# A minibinder against an IraD/Gp25-like protein

The target was an IraD/Gp25-like domain-containing protein from the Terrabacteria group.

Target sequence: MDDPQRRGEPAGLQLHQGGIQMVSGAALVRQSLLMLISTRPGERVMRPEYGCHLSRLMFAPNDDTTAGLAIHYVRQAVERWEPRAAVLHLDAGRDPDAPQVLRLTFQYRVRGTRQDDHLRFALNLGGEAGER

Starting binder sequence: QKKKKRFSYKALYKDSVRKRFKRLLINFRKNKERRLEEDGIHPEVYDIMEEDLEKIIKELEEEAKEEQ

A model of the two together, with the target as the first chain:
């Protein structure tokens, strides 16, 4: 049963006080991780070492070595630049439907919480243009 | 069913990660010359990958020494 007064109030205030706080902090960490992983070192003039070296793998073959390097670059960047996230697990593998795409899954915990979250990335290696 | 290639890292198993990167470097060197000829990829990409593998292994070895 829908209550019209419920539409007029900020619905989130009553439902999840702890959830609102946790979403705010976790959302900030998630946004920080997205920015970090999608930034190449050298793109930020004031902070040239900030970023993730995934761009080094552009045009690399999509094999176990590339997946291992990608995992290491993400771990390295997160440990250096986002101390609020604890790395729990990193997986990488070739997309079965897109052979030039490397898929990464990054699982993390916001430090000081028991909340785990994950991010999924698709890295197009682009080394072989026109492949079916 | 197509075999899924996965490389996993867990923070608790640094010795396993170090050994895995050493295996990756051995296999990378074994296949490098053939892949340069077959894949049409710039040789500099393979050089960067090899250098980074070597650096990673050295960093992991240094971390293992410092934990003693």
């Amino acid at each position: 049963m829908d209550d019209p007064q419920r539409r007029g109030e900020p619905a989130g205030l009553q439902l999840h006080q702890g959830g609102i706080q946790m979403v705010s902090g976790a959302a900030l960490v998630r946004q920080s991780l997205l920015m970090l992983i999608s930034t190449r070192p050298g793109e930020r003039v004031m902070r040239p070492e900030y970023g993730c070296h995934l761009s080094r793998l552009m045009f690399a073959p999509n094999d176990d070595t590339t997946a291992g390097l990608a995992i290491h670059y993400v771990r390295q960047a997160v440990e250096r630049w986002e101390p609020r996230a604890a790395v729990l697990h990193l997986d990488a593998g070739r997309d079965p439907d897109a052979p030039q795409v490397l898929r990464l899954t990054f699982q993390y915990r916001v430090r000081g919480t028991r909340q785990d979250d994950h991010l999924r990335f698709a890295l197009n290696l682009g080394g072989e243009a026109g492949e079916r | 069913q197509k075999k899924k290639k996965r490389f996993s890292y867990k923070a608790l198993y640094k010795d396993s990660v170090r050994k895995r990167f050493k295996r990756l470097l051995i296999n990378f060197r074994k296949n490098k010359e053939r892949r340069l000829e077959e894949d049409g990829i710039h040789p500099e990409v393979y050089d960067i990958m090899e250098e980074d593998l070597e650096k990673i292994i050295k960093e992991l070895e240094e971390e293992a020494k410092e934990e003693q």

All structures and binding outcomes described here were predicted by computation rather than measured.

## The strand, the second helix and the loop between helices

Swapped into the starting design, which served as the first reference, K10D+K55E boosted predicted binding. On the binder's strand, Lys10 had rested against target His89, whereas Asp10 hydrogen-bonded to it. In the binder's second helix, Lys55 had lacked a steady partner, and Glu55 formed a hydrogen bond with target Gln76. Binder Tyr9 also gained contacts with target Val87 and His89. Carboxylates are good hydrogen-bond acceptors, which may have suited both sites, but the effects of the edits could not be separated. This candidate became the reference.

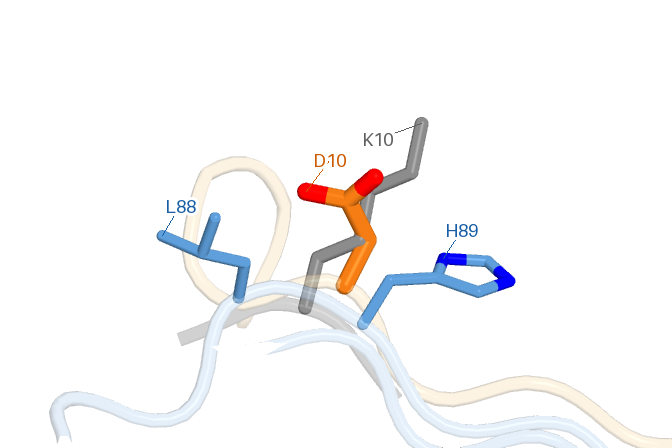
K10D beside target Leu88 and His89, with the old side chain in gray, the new one in orange and target residues in blue. Here and below, any dashes link polar atoms that lie close in one sampled model; the text counts only contacts that most of the models share.

In the next model, E59Y rendered the binder about as sticky toward the target as before. Glu59, in the binder's second helix, had formed a salt bridge with target Arg75, while Tyr59 hydrogen-bonded to target Glu79. One polar interaction apparently made up for the other, and the edit was not kept.

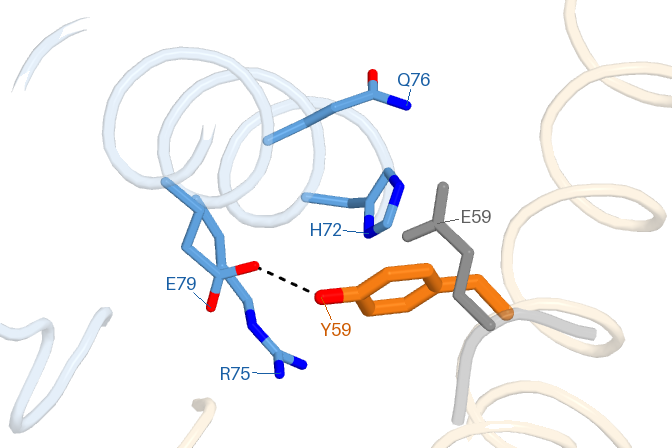
E59Y with target His72, Arg75, Gln76 and Glu79.

With I41E, the binder was predicted to rank above the reference. Ile41, in the loop between the binder's helices, had leaned on target Pro61, and Glu41 made no lasting contact. Nearby, however, binder His42 and Val45 now met target Phe59, and binder Ile48 met target Arg56, although some strand contacts were lost. Any benefit was probably indirect, arising from how the neighbors settled. The edit was carried forward.

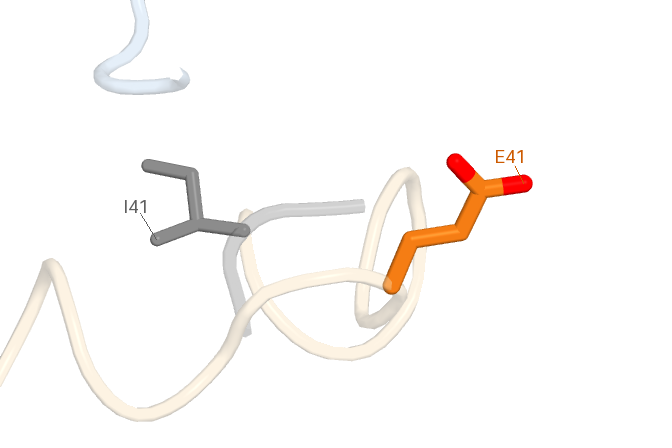
I41E, with the old binder laid onto the new pose and no target residue near enough to draw.

## The strand and the helices facing target His72

Introducing S8T+F21S greatly increased the binder's predicted affinity. On the binder's strand, Ser8 had only grazed the target, whereas Thr8 sat against target Asp91. In its first helix, Phe21 had covered target Gly68, and Ser21 instead hydrogen-bonded to target His72. Binder Arg6 also traded its salt bridge with target Asp91 for contacts with target Asn62, Asp63 and Asp64. Threonine favors strands, and a small polar residue may have fitted better beside His72, but neither edit was tested alone. Both entered the reference.

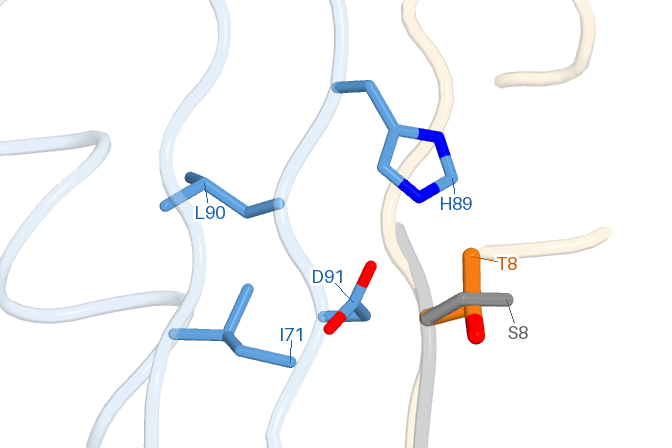
S8T with target Ile71, His89, Leu90 and Asp91.

Placed in this new reference, R6H did not appreciably alter computed binding. The binder's strand residue Arg6 had made several contacts, including a salt bridge with target Asp64 and backbone pairing with target Ala92. His6 made a backbone hydrogen bond to Asp64 and lay against target Gly93. The long, charged side chain therefore seemed dispensable, though the reference retained it.

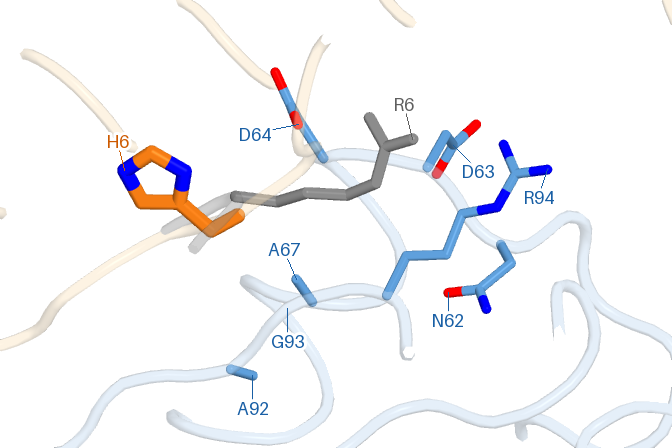
R6H among target Asn62, Asp63, Asp64, Ala92, Gly93 and Arg94.

As modelled, K3I+L60Y made the binder less sticky toward the target. Binder Lys3, in the N-terminal loop, and Leu60, in the second helix, had hardly reached the target. Ile3 now touched target Gly93 and Arg103, and Tyr60 lay against target His72 and Arg75, hydrogen-bonding to the histidine. Meanwhile, binder Tyr9 lost its packing against target Ile71. That hydrophobic contact may have been worth more than the additions, but neither edit could be blamed individually. Both were dropped.

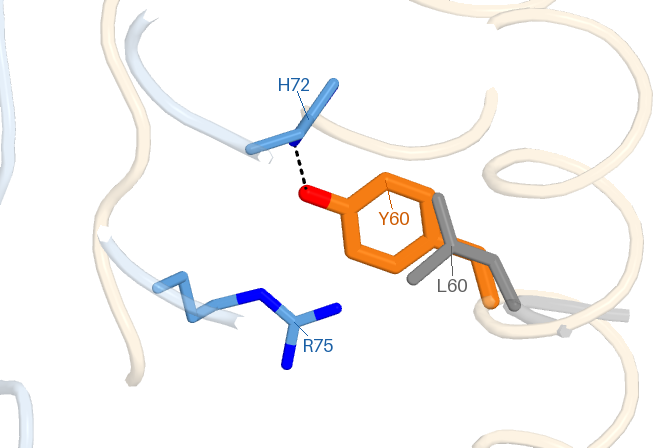
L60Y beside target His72 and Arg75.

With S21P, the candidate fell far below the reference in predicted binding. Binder Pro21 lost the serine's hydrogen bond to target His72 and found no replacement. The pose shifted, bringing binder Leu12 onto target Gly68 and Leu69 while binder Arg6 lost contacts with target Asn62 through Asp64. Proline lacks a backbone amide hydrogen, so it plausibly distorted the first helix as well as removing a polar contact. Ser21 stayed.

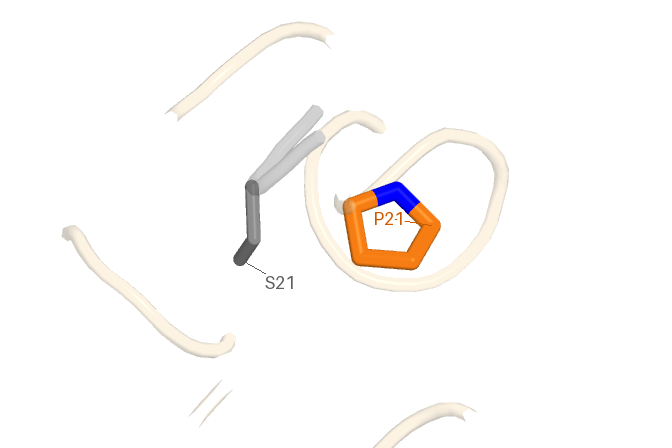
S21P, with the old binder overlaid on the new pose and no target residue within drawing range.

## Along the paired strands and around target Ala60

Introducing D10K+V45I sharply decreased the expected affinity. Binder Asp10 only brushed target Leu88 and His89 in this reference, and Lys10 rested on His89. In the binder's second helix, Ile45 kept the valine's contact with target Ala60 and added target Phe59. However, binder Tyr9 lost its backbone hydrogen bond to His89, and binder Arg6 lost contacts with target Asn62 and Asp63. Lysine may have unsettled the strand pairing, although this candidate alone could not identify the responsible edit. Neither was kept.

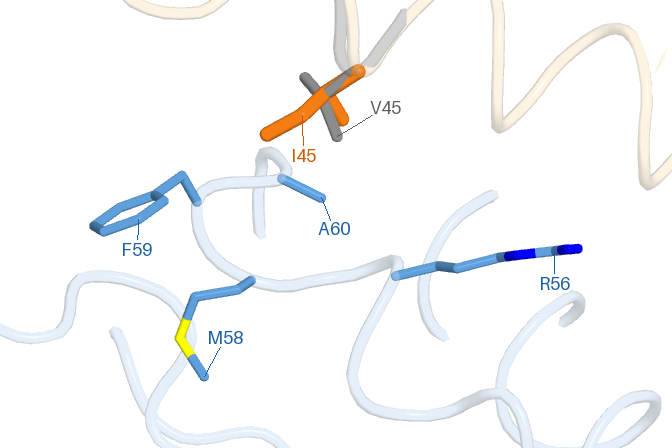
V45I with target Arg56, Met58, Phe59 and Ala60.

Swapped into the reference, K5G strengthened predicted binding. Lys5, in the loop just before the binder's strand, had formed a salt bridge with target Asp91. Gly5 instead made a backbone-to-backbone hydrogen bond with target Arg94. Binder Thr8 gained a hydrogen bond to Asp91, and binder Arg6 exchanged several contacts for a backbone hydrogen bond to target Asp64. Glycine's conformational freedom probably let the backbone pairing extend further. This candidate became the reference.

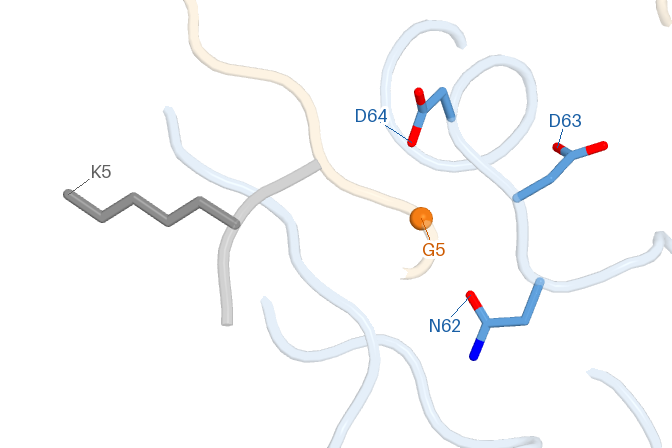
K5G near target Asn62, Asp63 and Asp64, with the old binder laid onto the new pose.

In the prediction, F7K left the binder far less sticky toward the target. Phe7, on the binder's strand, had nestled against Ala67, Gly68 and Ile71 of a target helix. Lys7 preserved the backbone bond to target Ala92 but touched Asp64 in place of Ile71, and binder Arg6, Thr8 and Asp10 lost hydrogen bonds. A flexible, charged chain was presumably a poor substitute for an aromatic ring on this nonpolar patch. Phe7 was retained.

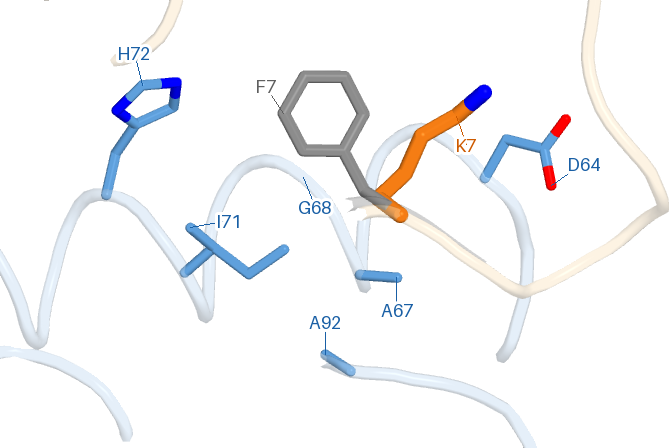
F7K with target Asp64, Ala67, Gly68, Ile71 and Ala92.

## The N-terminal loop and the helical surface near target Pro61

With K4D, the binder was expected to rank alongside the reference. Lys4, in the binder's N-terminal loop, had only skimmed target Asp64 and Arg94, and Asp4 was just as marginal to Arg94. Reversing a charge seemed to matter little where no salt bridge formed, and the reference was unchanged.

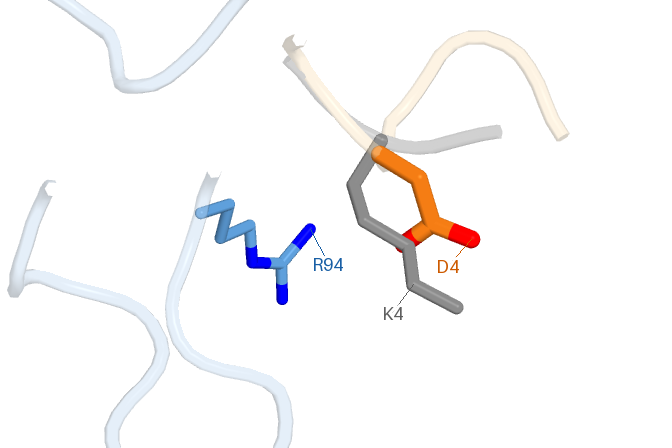
K4D near target Arg94.

Introducing Y46V greatly lowered the computed affinity. Tyr46, in the binder's second helix, had lain against target Pro61, whereas Val46 had no stable contact. Binder His42 also came away from target Phe59, and binder Val45 from target Ala60. New contacts from binder Glu41 to Pro61 and binder Glu63 to target Arg75 did not compensate. Aromatic rings stack well on proline, and valine was probably too short to do that job. The edit was discarded.

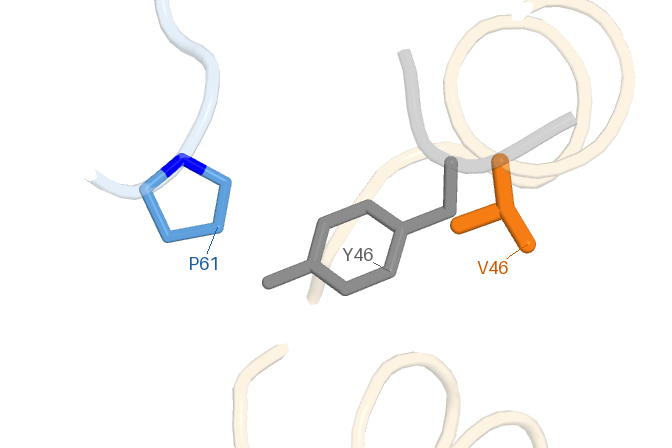
Y46V beside target Pro61.

Built into the reference, K4D+V45I made little difference to predicted binding. Binder Asp4 again stayed at the fringe of target Arg94, and binder Ile45 again added target Phe59 to its contact with Ala60. Because K4D alone had been neutral, V45I appeared neutral too. That pointed to D10K as the likelier cause of the earlier large loss, although the reference had changed in between. Neither edit was adopted.

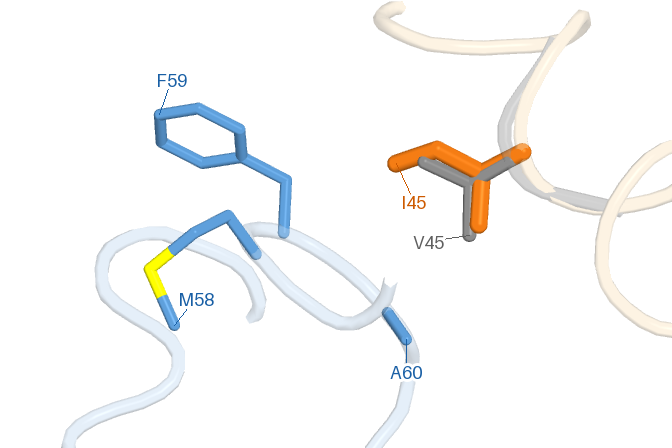
V45I with target Met58, Phe59 and Ala60.

In its model, K3G rendered the binder scarcely more or less sticky. At this position in the binder's N-terminal loop, lysine and glycine alike made only glancing contact with target Asp64. Unlike Gly5, this glycine gained no backbone bond, suggesting that flexibility alone offered little. Lys3 remained.

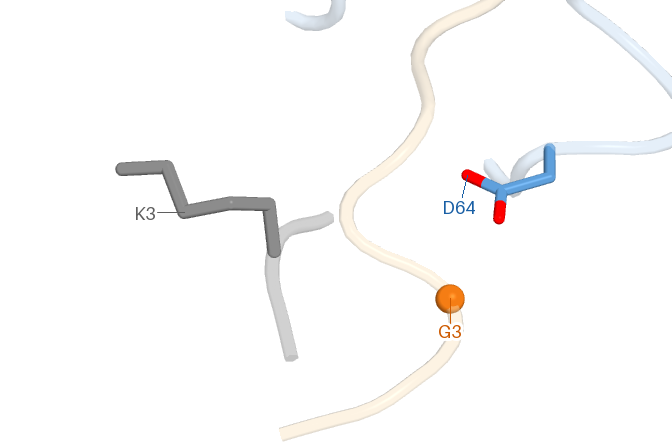
K3G near target Asp64, with the old binder superimposed on the new pose.

With Y46F, the candidate was predicted to stand about level with the reference. Binder Phe46 met target Pro61 as the tyrosine had. Taken with the valine result, this implied that the ring mattered and the hydroxyl was optional. The reference kept Tyr46.

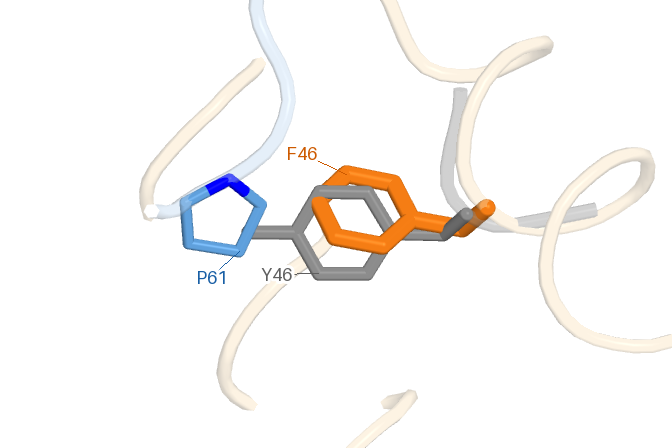
Y46F beside target Pro61.

## The first helix

Introducing L36I left the predicted affinity essentially unchanged. Neither Leu36 nor Ile36, in the binder's first helix, held a steady contact with the target, so this conservative edit presumably had little to act on. It was not carried forward.

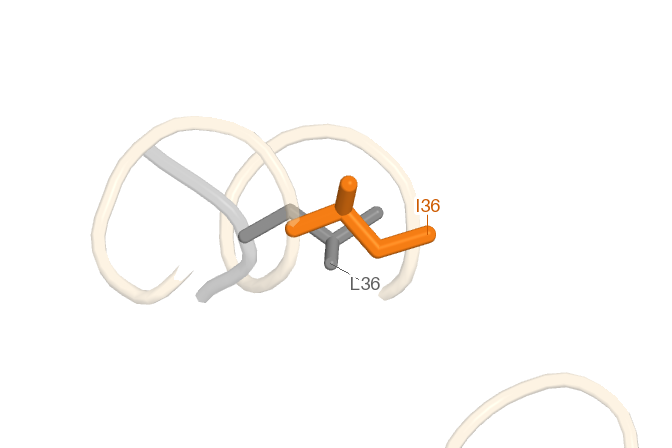
L36I, with no target residue close enough to draw.

## What the target asked of a binder

The best design was the candidate that added K5G. It carried K5G+S8T+K10D+F21S+I41E+K55E, had a confidently modelled interface and ranked far above the start in predicted binding.

Final binder sequence: QKKKGRFTYDALYKDSVRKRSKRLLINFRKNKERRLEEDGEHPEVYDIMEEDLEEIIKELEEEAKEEQ

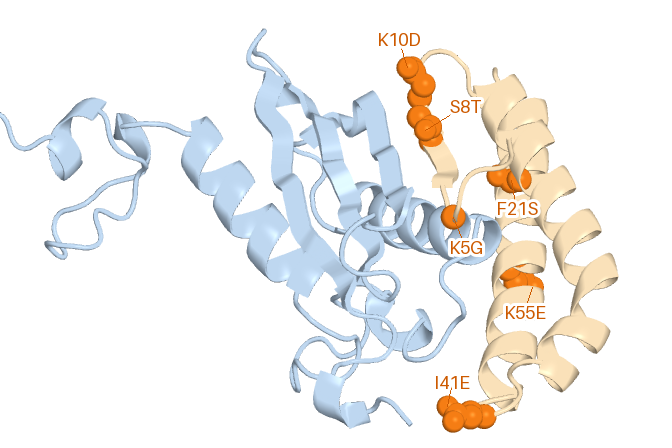
The whole final complex, with the target in pale blue, the binder in pale orange and side chains that differ from the start as orange spheres.

The predictions favored a binder strand paired along the target's own, with binder Gly5, Phe7, Tyr9 and Ala11 bonded through their backbones to target Arg94, Ala92, Leu90 and Leu88. They favored glycine leading into that strand and an aromatic ring at position 7, which joined Tyr9 against target Ile71. Binder Thr8, Asp10 and Ser21 supplied short polar partners for target Asp91, His89 and His72, although each arrived in a paired edit, as did Glu55.

On the helical side, the models favored tyrosine or phenylalanine at binder position 46 against target Pro61, and glutamate over isoleucine at binder position 41. Binder Leu24, Phe28, Met49 and Leu53 covered the surface around target Thr65 and Leu69, while binder Arg35 and Asp52 formed salt bridges with target Asp63 and Arg56. These six positions were never edited, so their importance was inferred from structure alone.

The predictions argued against lysine at binder position 7, proline at 21, valine at 46 and probably lysine at 10. Extra side-chain contacts at the margins brought no dependable gain, so the favored course was to preserve the strand pairing and the aromatic packing.